The target is a nuclear transport factor 2 family protein from Parvularculaceae. Its site combines one face of the N-terminal helix with a nearby strand and the loop leading into it.

Target sequence: MPDAFTEILEALKRYYDGLYYGDAVLLESVFHPGAVYHTASGEKPLTYDMPAYMDVVRKRTAPAALGDAYGYDVESVRFAGADTAFAVLTCALMGKRFTDFLSFTRIRGEWRIAAKVFHYDLIEKES

The binder is a nanobody of 113 residues, which starts as: EVQLVESGGGVVQPGGSLRLSCVASRIIDRLRSVAWYRQTPGNQRDWLATILRTGLTGYADSVKGRFTVSRDNAKNTVYLQMNSLRPEDTALYYCRDFPNGYWGQGTLVTVSS

Modelled complex:
């Protein structure tokens, strides 16, 4: 438990930093190659495999370059045995407030995200 | 520049208690996922305890039951209450806020008779 908790928190920081800085190499390193990316937010459901997801990250303007504030919260981490974890992470990027459900497995000593399923709300602008 | 300050270290006898504080400076608007570590010379930092913004906590086996992590969000501060201290708890103690990646300077705890 103690080492795994820290390992998940470190993986979540790499995950967020990959998104925030638009660093697809870093972001890809946190995912299992066969991971699922899925959301029902927006007009149509969206599913990516990892190559498609990394391509989106490479091509868009990074949140850091847009001037988005840096920050995320880890709402919870749950473990099942030595090799399975589930984390809930929230952040606000690119005009959206994300709630990420991140399922992890630990394979050969390395935690990687096996599924990213998430919801977002659009952030209303005040004038 | 350094954005976290640990304090509360000192010299205590075995069986004694100390409360450490981890205070964010004004650059950090709030602490989020804070962990405590300790380090002896020549060794890596050992994880002790973590507290999430939600109040969920985790502890290393070596300190479970003796150490308690807590937070006061109004003061932007996380605490480590250390009870039943032993000579092997002598170390430099650090806090870290995960989203910001900051380390403080550390606060020294010495447990000796």
């Amino acid at each position: 438990m103690p080492d795994a908790f820290t390992e998940i928190l470190e993986a979540l920081k790499r995950y967020y930093d990959g998104l925030y800085y638009g660093d697809a190499v870093l972001l890809e390193s946190v995912f299992h190659p066969g991971a699922v990316y899925h959301t029902a937010s927006g007009e149509k459901p969206l599913t990516y495999d990892m190559p498609a997801y990394m391509d989106v990250v490479r091509k868009r303007t990074a949140p850091a370059a847009l001037g988005d504030a840096y920050g995320y919260d880890v709402e919870s981490v749950r473990f099942a045995g030595a090799d399975t974890a589930f984390a809930v992470l929230t952040c606000a990027l690119m005009g959206k407030r994300f709630t990420d459900f991140l399922s992890f497995t630990r394979i050969r000593g390395e935690w990687r995200i096996a599924a990213k399923v998430f919801h977002y709300d659009l952030i209303e602008k005040e004038s | 520049e350094v954005q976290l300050v640990e304090s509360g270290g000192g010299v205590v006898q075995p069986g004694g208690s100390l409360r450490l504080s981890c205070v964010a400076s004004r650059i950090i608007d709030r602490l989020r996922s804070v962990a405590w570590y300790r380090q002896t010379p020549g060794n890596q930092r050992d994880w002790l305890a973590t507290i999430l913004r939600t109040g969920l906590t985790g502890y290393a086996d070596s300190v479970k039951g003796r150490f308690t992590v807590s937070r006061d969000n109004a003061k932007n501060t996380v605490y480590l209450q250390m009870n039943s201290l032993r000579p092997e708890d002598t170390a430099l103690y650090y806090c870290r806020d995960f989203p910001n990646g900051y380390w403080g300077q550390g606060t020294l705890v010495t447990v000796s008779s």

Every structure and binding outcome here comes from computation, and none from measurement. Residues are numbered sequentially along each chain, without an antibody numbering scheme.

At the start, the binder's R30 and R32 in CDR1 and R53 in CDR2 form salt bridges with target D73, and R53 also pairs with target E75. Binder L52 rests against target F5, V74 and S76, while CDR3 meets the target helix at L9, E10 and K13. Each design edits the current lead, the best binder so far, which is initially the starting sequence.

## Design 1: position 99

Suppose we introduce P to T at position 99. What happens to binding?

Result: Predicted binding increases, and this design becomes the current lead. In CDR3, P99 lies against target Y72 and makes backbone hydrogen bonds to target K13 and Y70. Threonine keeps the Y72 and K13 contacts but loses the Y70 bond, while binder F98 gains contact with target T6. A backbone freed from proline's ring may let the loop settle better on the helix.

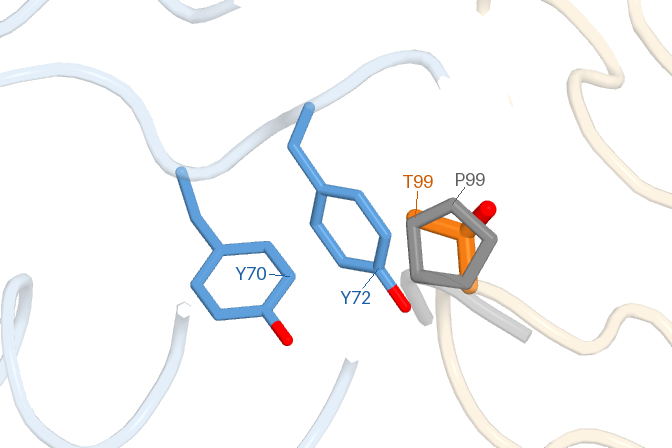
P to T at position 99, with the old side chain in gray, the new one in orange, and target Y70 and Y72 in blue. These views use one predicted model apiece and draw its polar contacts as dashes; the discussion ignores those that don't recur across predictions.

## Design 2: position 54

Does the design with T to E at position 54 bind less well than the current lead?

Result: Yes, it is predicted to bind far less well. T54 in CDR2 touches target E75 and hydrogen-bonds to its backbone. With glutamate, the binder cannot be placed reliably. Losing the hydroxyl and bringing a negative charge beside E75 are both plausible causes.

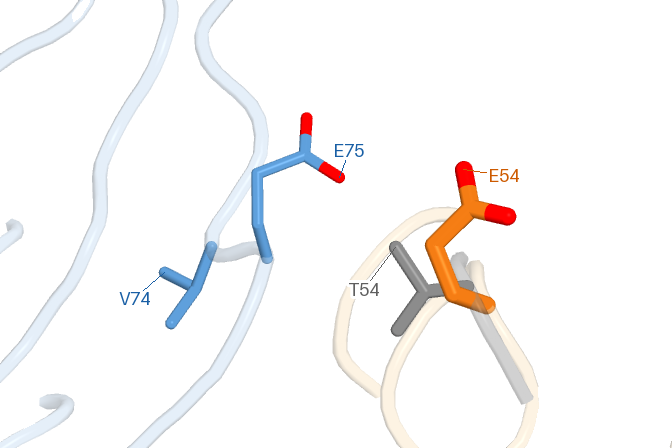
T to E at position 54, with target V74 and E75.

## Design 3: position 59

Does Y to S at position 59 make the binder less effective?

Result: No, it is predicted to be about equally effective, and the current lead stays. Neither residue at this CDR2 position holds a lasting contact with the target, which may be why removing the ring matters little.

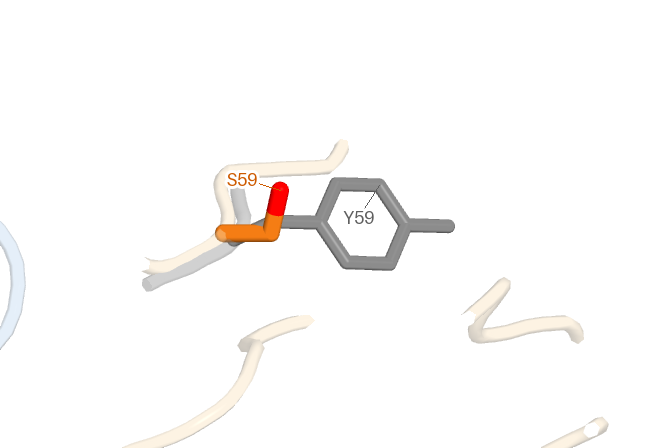
Y to S at position 59, with no target residue close enough to draw.

## Design 4: position 52

Does the design with L to T at position 52 gain or lose affinity?

Result: It loses a great deal of predicted affinity. L52 in CDR2 spans target F5 on the helix and V74 and S76 on the strand, whereas threonine touches only target L9. Binder T54 gains a hydrogen bond to the backbone of target V74, and binder T99 meets target Y70, but these do not compensate. The shorter, more polar side chain probably fills this largely hydrophobic patch poorly.

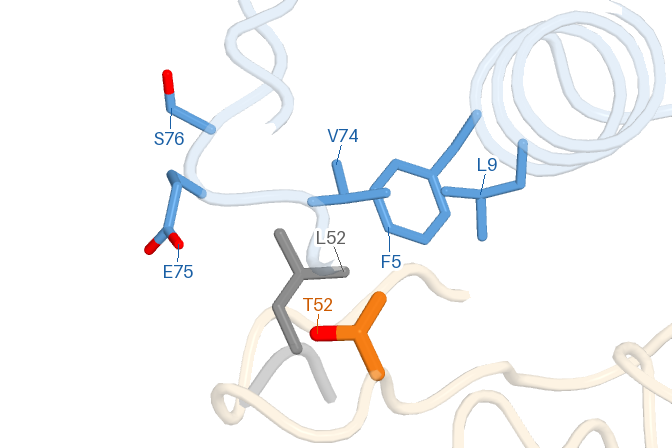
L to T at position 52, with target F5, L9, V74, E75 and S76.

## Design 5: position 59

What happens to binding if we introduce Y to L at position 59?

Result: Predicted binding stays about the same, so tyrosine remains. Leucine, like tyrosine, finds no stable partner on the target, and its hydrophobic surface appears to add nothing.

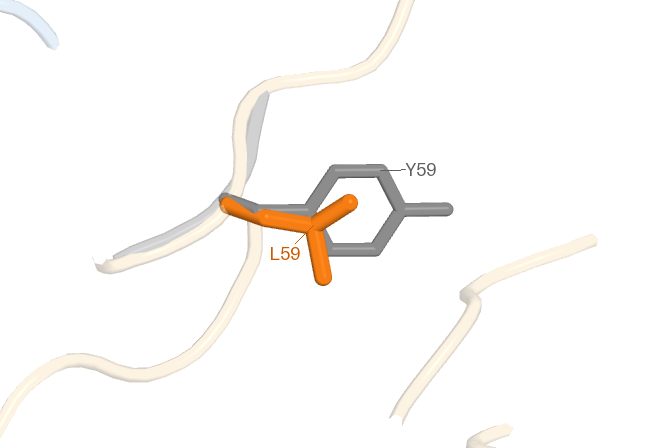
Y to L at position 59, with no target residue near enough to show.

## Design 6: position 98

Does the design with F to W at position 98 bind less well than the current lead?

Result: Yes, far less well in the prediction. F98 in CDR3 sits against target T6 and L9. Tryptophan yields no trustworthy arrangement of the complex, so its contacts are unknown. Its larger double ring may not fit against the helix.

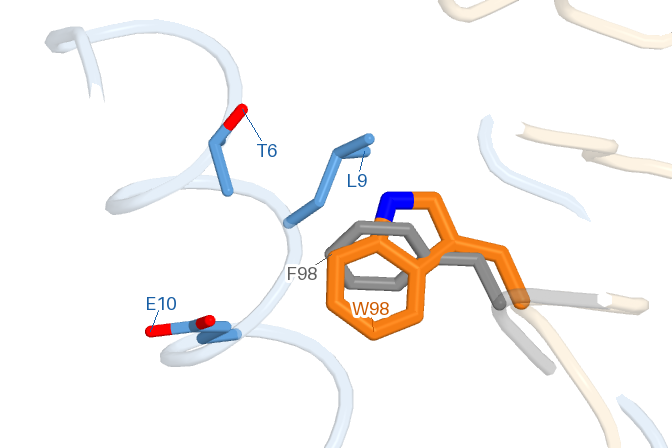
F to W at position 98, with target T6, L9 and E10.

## Design 7: positions 30 and 98

Do R to N at position 30 and F to V at position 98 render the binder less effective?

Result: Yes, it is predicted to be far less effective. In the current lead, R30 pairs with target D73 and F98 covers target T6 and L9. The edited binder has no dependable placement. Asparagine lacks the charge for a salt bridge and valine lacks the ring's reach, but their shares of the loss cannot be separated.

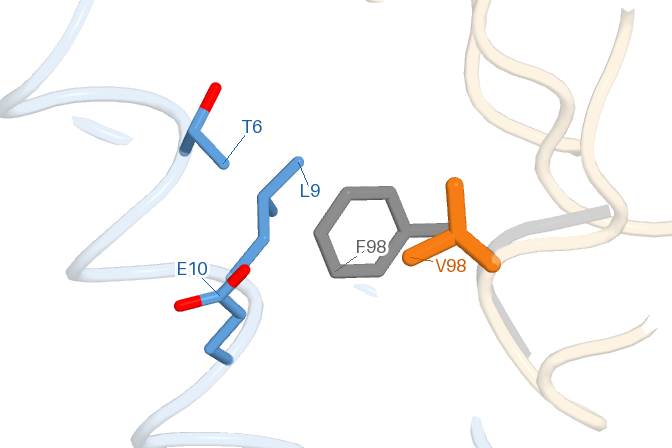
F to V at position 98, with target T6, L9 and E10.

## Design 8: positions 59 and 98

With Y to I at position 59 and F to N at position 98, is affinity gained or lost?

Result: Predicted affinity is lost. Position 59 has no steady partner before or after, while N98 gives up the ring's contacts with target T6 and L9. The binder shifts, breaking the salt bridges from its R32 to target D73 and its R96 to target E10. Binder T54 moves its hydrogen bond from the backbone of target E75 to that of V74, and binder L52 reaches target L9. The edit at 98 is the likelier cause, though it is not tested alone.

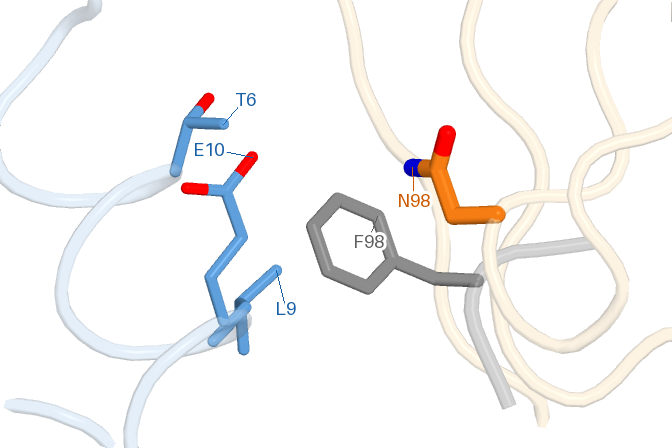
F to N at position 98, with target T6, L9 and E10.

## Design 9: position 53

Suppose we introduce R to E at position 53. What happens to binding?

Result: Predicted binding decreases sharply. R53 in CDR2 forms salt bridges with target D73 and E75, and with glutamate no reliable complex emerges. Reversing the charge probably turns attraction to this acidic strand into repulsion.

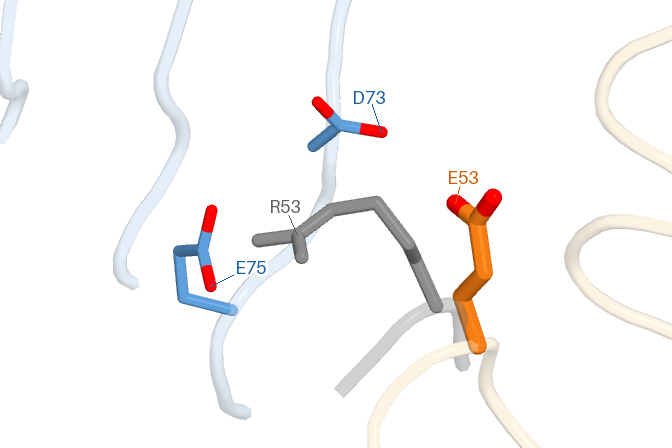
R to E at position 53, with target D73 and E75.

## Design 10: position 56

Does the design with L to Q at position 56 bind less well than the current lead?

Result: No, it is predicted to bind better, and Q56 joins T99 in the current lead. L56 in CDR2 leans on target S76. Glutamine instead touches target F5 and hydrogen-bonds to the backbone of target V77, while binder T50 and L52 both gain contact with target L9. The amide offers a bond that leucine's side chain cannot make, which may anchor CDR2 further along the strand.

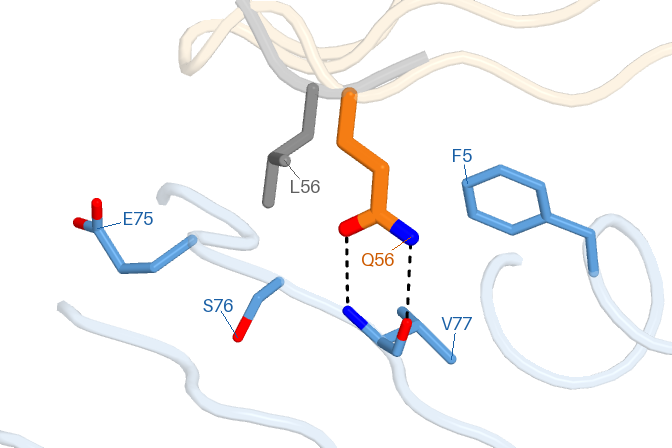
L to Q at position 56, with target F5, E75, S76 and V77.

## Design 11: positions 52 and 54

Do L to N at position 52 and T to V at position 54 make the binder less effective?

Result: Yes, its modelled binding is far weaker. Of leucine's contacts with target F5, L9, V74 and S76, asparagine retains only F5. Valine still touches target E75 but has no hydroxyl to bond with its backbone. Binder T50 leaves target L9, while W47 in the binder's framework picks up target M1, P2 and T6. Either edit, or both, could account for the drop.

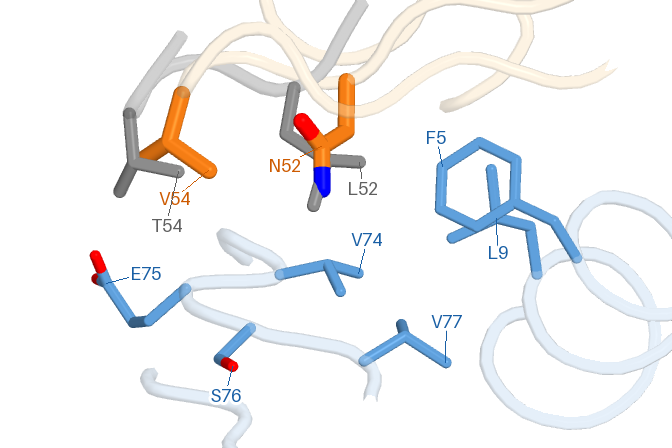
L to N at position 52 and T to V at position 54, with target F5, L9 and V74 through V77.

## Design 12: position 54

Does the design with T to D at position 54 gain or lose affinity?

Result: It loses much of its predicted affinity. Threonine bonds to the backbone of target E75, whereas aspartate leaves the binder's placement uncertain. Both acidic residues fare badly here despite their different lengths, suggesting trouble with the charge, the missing hydroxyl or both.

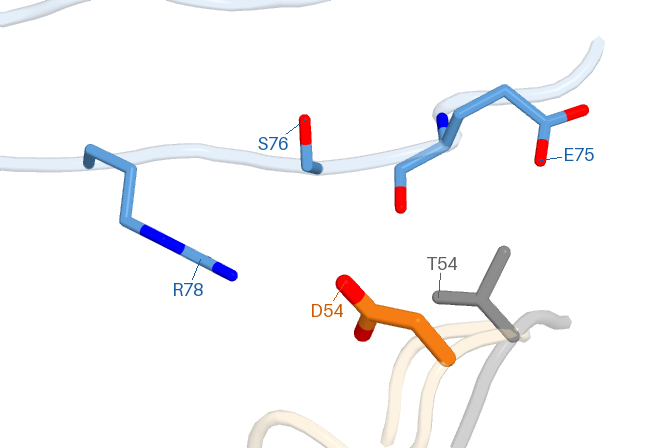
T to D at position 54, with target E75, S76 and R78.

## Design 13: positions 50 and 53

What happens to binding if we introduce T to F at position 50 and R to K at position 53?

Result: Predicted binding decreases. In CDR2, F50 touches target F5 where threonine touches L9, and binder L52 also loses L9. Lysine keeps the salt bridge to target D73 but not the one to E75. Arginine's broad charged group may span the two acids better, or the new ring may disturb nearby packing. This design cannot distinguish the two explanations.

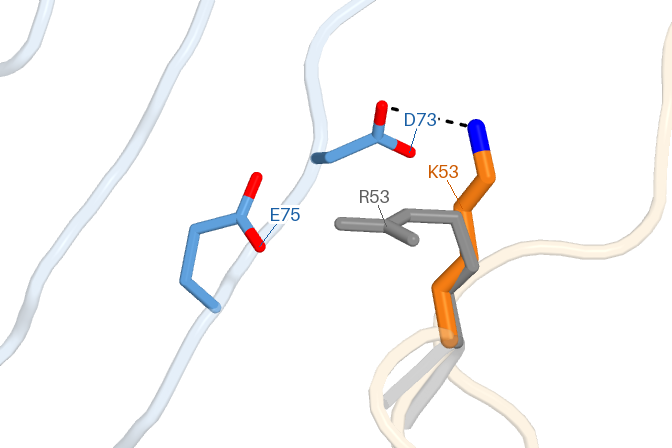
R to K at position 53, with target D73 and E75.

## Design 14: position 59

Does the design with Y to F at position 59 bind less well than the current lead?

Result: No, it is expected to bind about as well, and the edit is not kept. Either ring only grazes target D3, so the hydroxyl seems dispensable. Binder R32 loses its packing against target D73 at no evident cost.

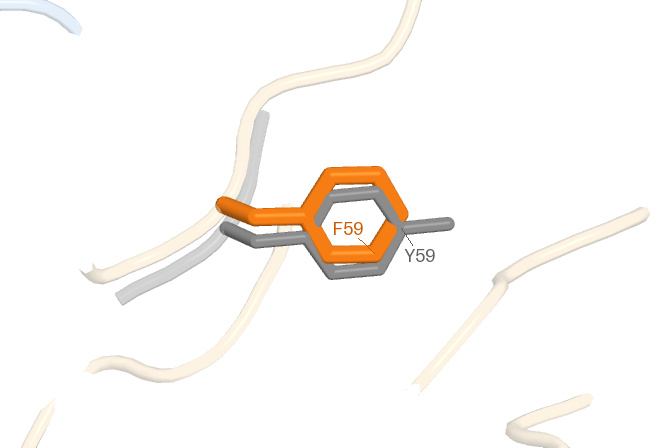
Y to F at position 59, with no target residue within drawing range.

## Design 15: positions 100 and 101

Do N to H at position 100 and G to D at position 101 render the binder less effective?

Result: No, it is predicted to be more effective, and both CDR3 edits enter the current lead. N100 brushes target K13 and Y70, while H100 has no lasting contact. G101 has none either, and D101 only just reaches target K13.

Elsewhere, binder S33 meets target L9, the binder's framework Y37 hydrogen-bonds to target T6, and binder R96 packs against target E10. Packing is lost between binder R32, T50 and T99 and target D73, L9 and Y72, respectively. The gain may reflect closer seating on the helix, perhaps helped by aspartate's attraction to K13, but neither edit can be credited alone.

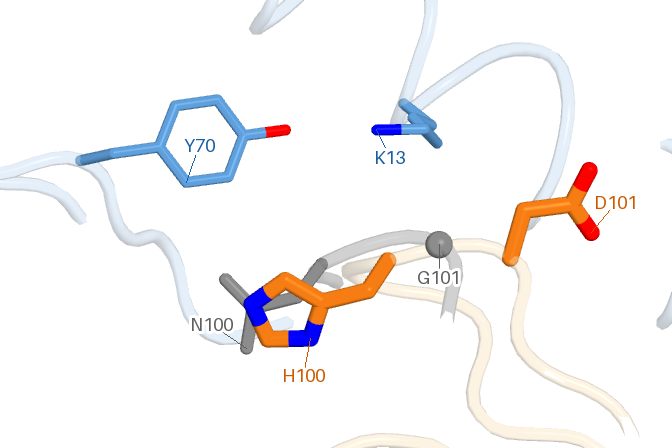
N to H at position 100 and G to D at position 101, with target K13 and Y70.

## Design 16: position 58

Does the design with G to A at position 58 gain or lose affinity?

Result: Neither, as predicted affinity is about unchanged, and glycine stays. G58 in CDR2 scarcely reaches target F5. Alanine's methyl group rests against it, but binder S33 loses target L9, and the two changes may offset each other.

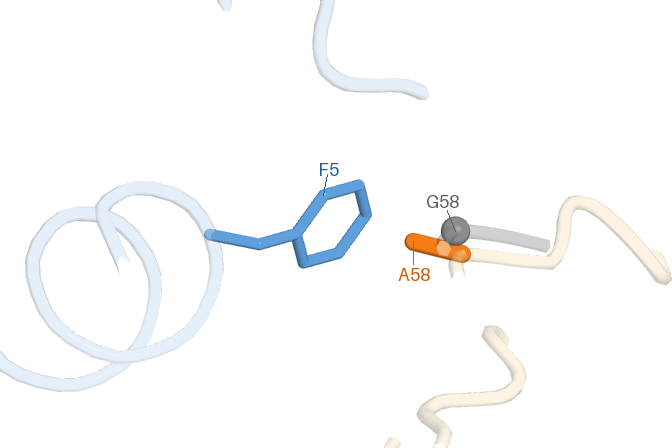
G to A at position 58, with target F5.

## Design 17: position 28

Suppose we introduce I to G at position 28. What happens to binding?

Result: Predicted binding holds roughly level, and the edit is not carried forward. Neither residue at this CDR1 position engages the target steadily, which probably explains the tolerance. Binder T99 regains target Y72 without a clear benefit.

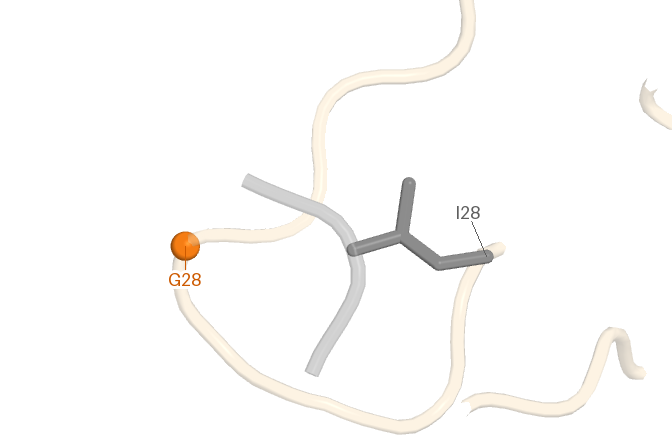
I to G at position 28, with the old binder laid onto the new pose and no target residue close enough to draw.

## Design 18: position 98

Does the design with F to I at position 98 bind less well than the current lead?

Result: Yes, it is predicted to bind less well. F98 now covers target T6, L9 and E10, while isoleucine reaches only L9. The hydrogen bond from binder Y37 to target T6 disappears, as does the packing of binder S33 and R96 against target L9 and E10. Hydrophobicity alone seems insufficient, and the flat ring may also help seat its neighbors.

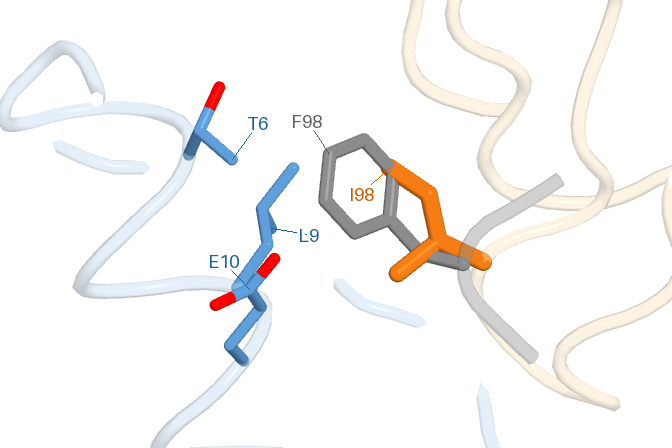
F to I at position 98, with target T6, L9 and E10.

## What this target wants

The best binder overall is design 15, which is predicted to bind far better than the start and has a confidently modelled interface. It carries L to Q at position 56, P to T at position 99, N to H at position 100 and G to D at position 101.

Final sequence: EVQLVESGGGVVQPGGSLRLSCVASRIIDRLRSVAWYRQTPGNQRDWLATILRTGQTGYADSVKGRFTVSRDNAKNTVYLQMNSLRPEDTALYYCRDFTHDYWGQGTLVTVSS

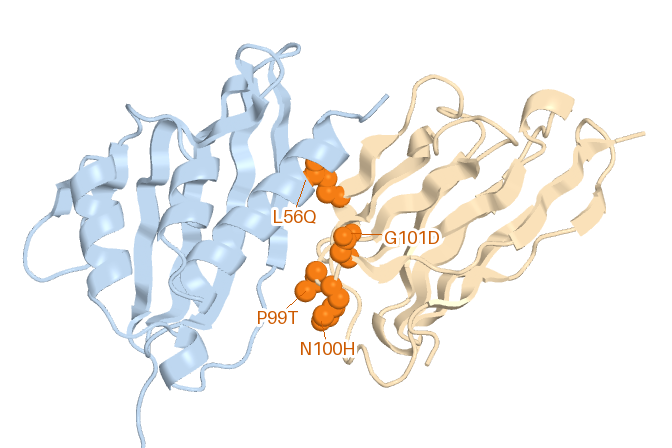
The whole final complex, with the target in pale blue, the binder in pale orange and the side chains that differ from the start as orange spheres.

The predictions favor two well-fitted hydrophobic side chains on the binder. Leucine at 52 joins target F5 and L9 on the helix to V74 and S76 on the strand. Phenylalanine at 98 covers target T6, L9 and E10, and outperforms both tryptophan and isoleucine.

Along the strand, they favor positive charge and hydrogen bonds to the backbone. Binder R53 and R30 pair with target D73, although R30 is never edited alone. Threonine at 54 and glutamine at 56 bond to the backbone of target E75 and V77. On the helix side, the predictions prefer threonine to proline at 99 and favor the binder's H100 and D101 as a pair, with binder R96 and Y37 engaging target E10 and T6.

The edits tried alone at binder positions 28, 58 and 59 make little difference. The changes to avoid, according to the predictions, are acidic residues at 53 or 54, small polar residues at 52, and replacements for the phenyl ring at 98.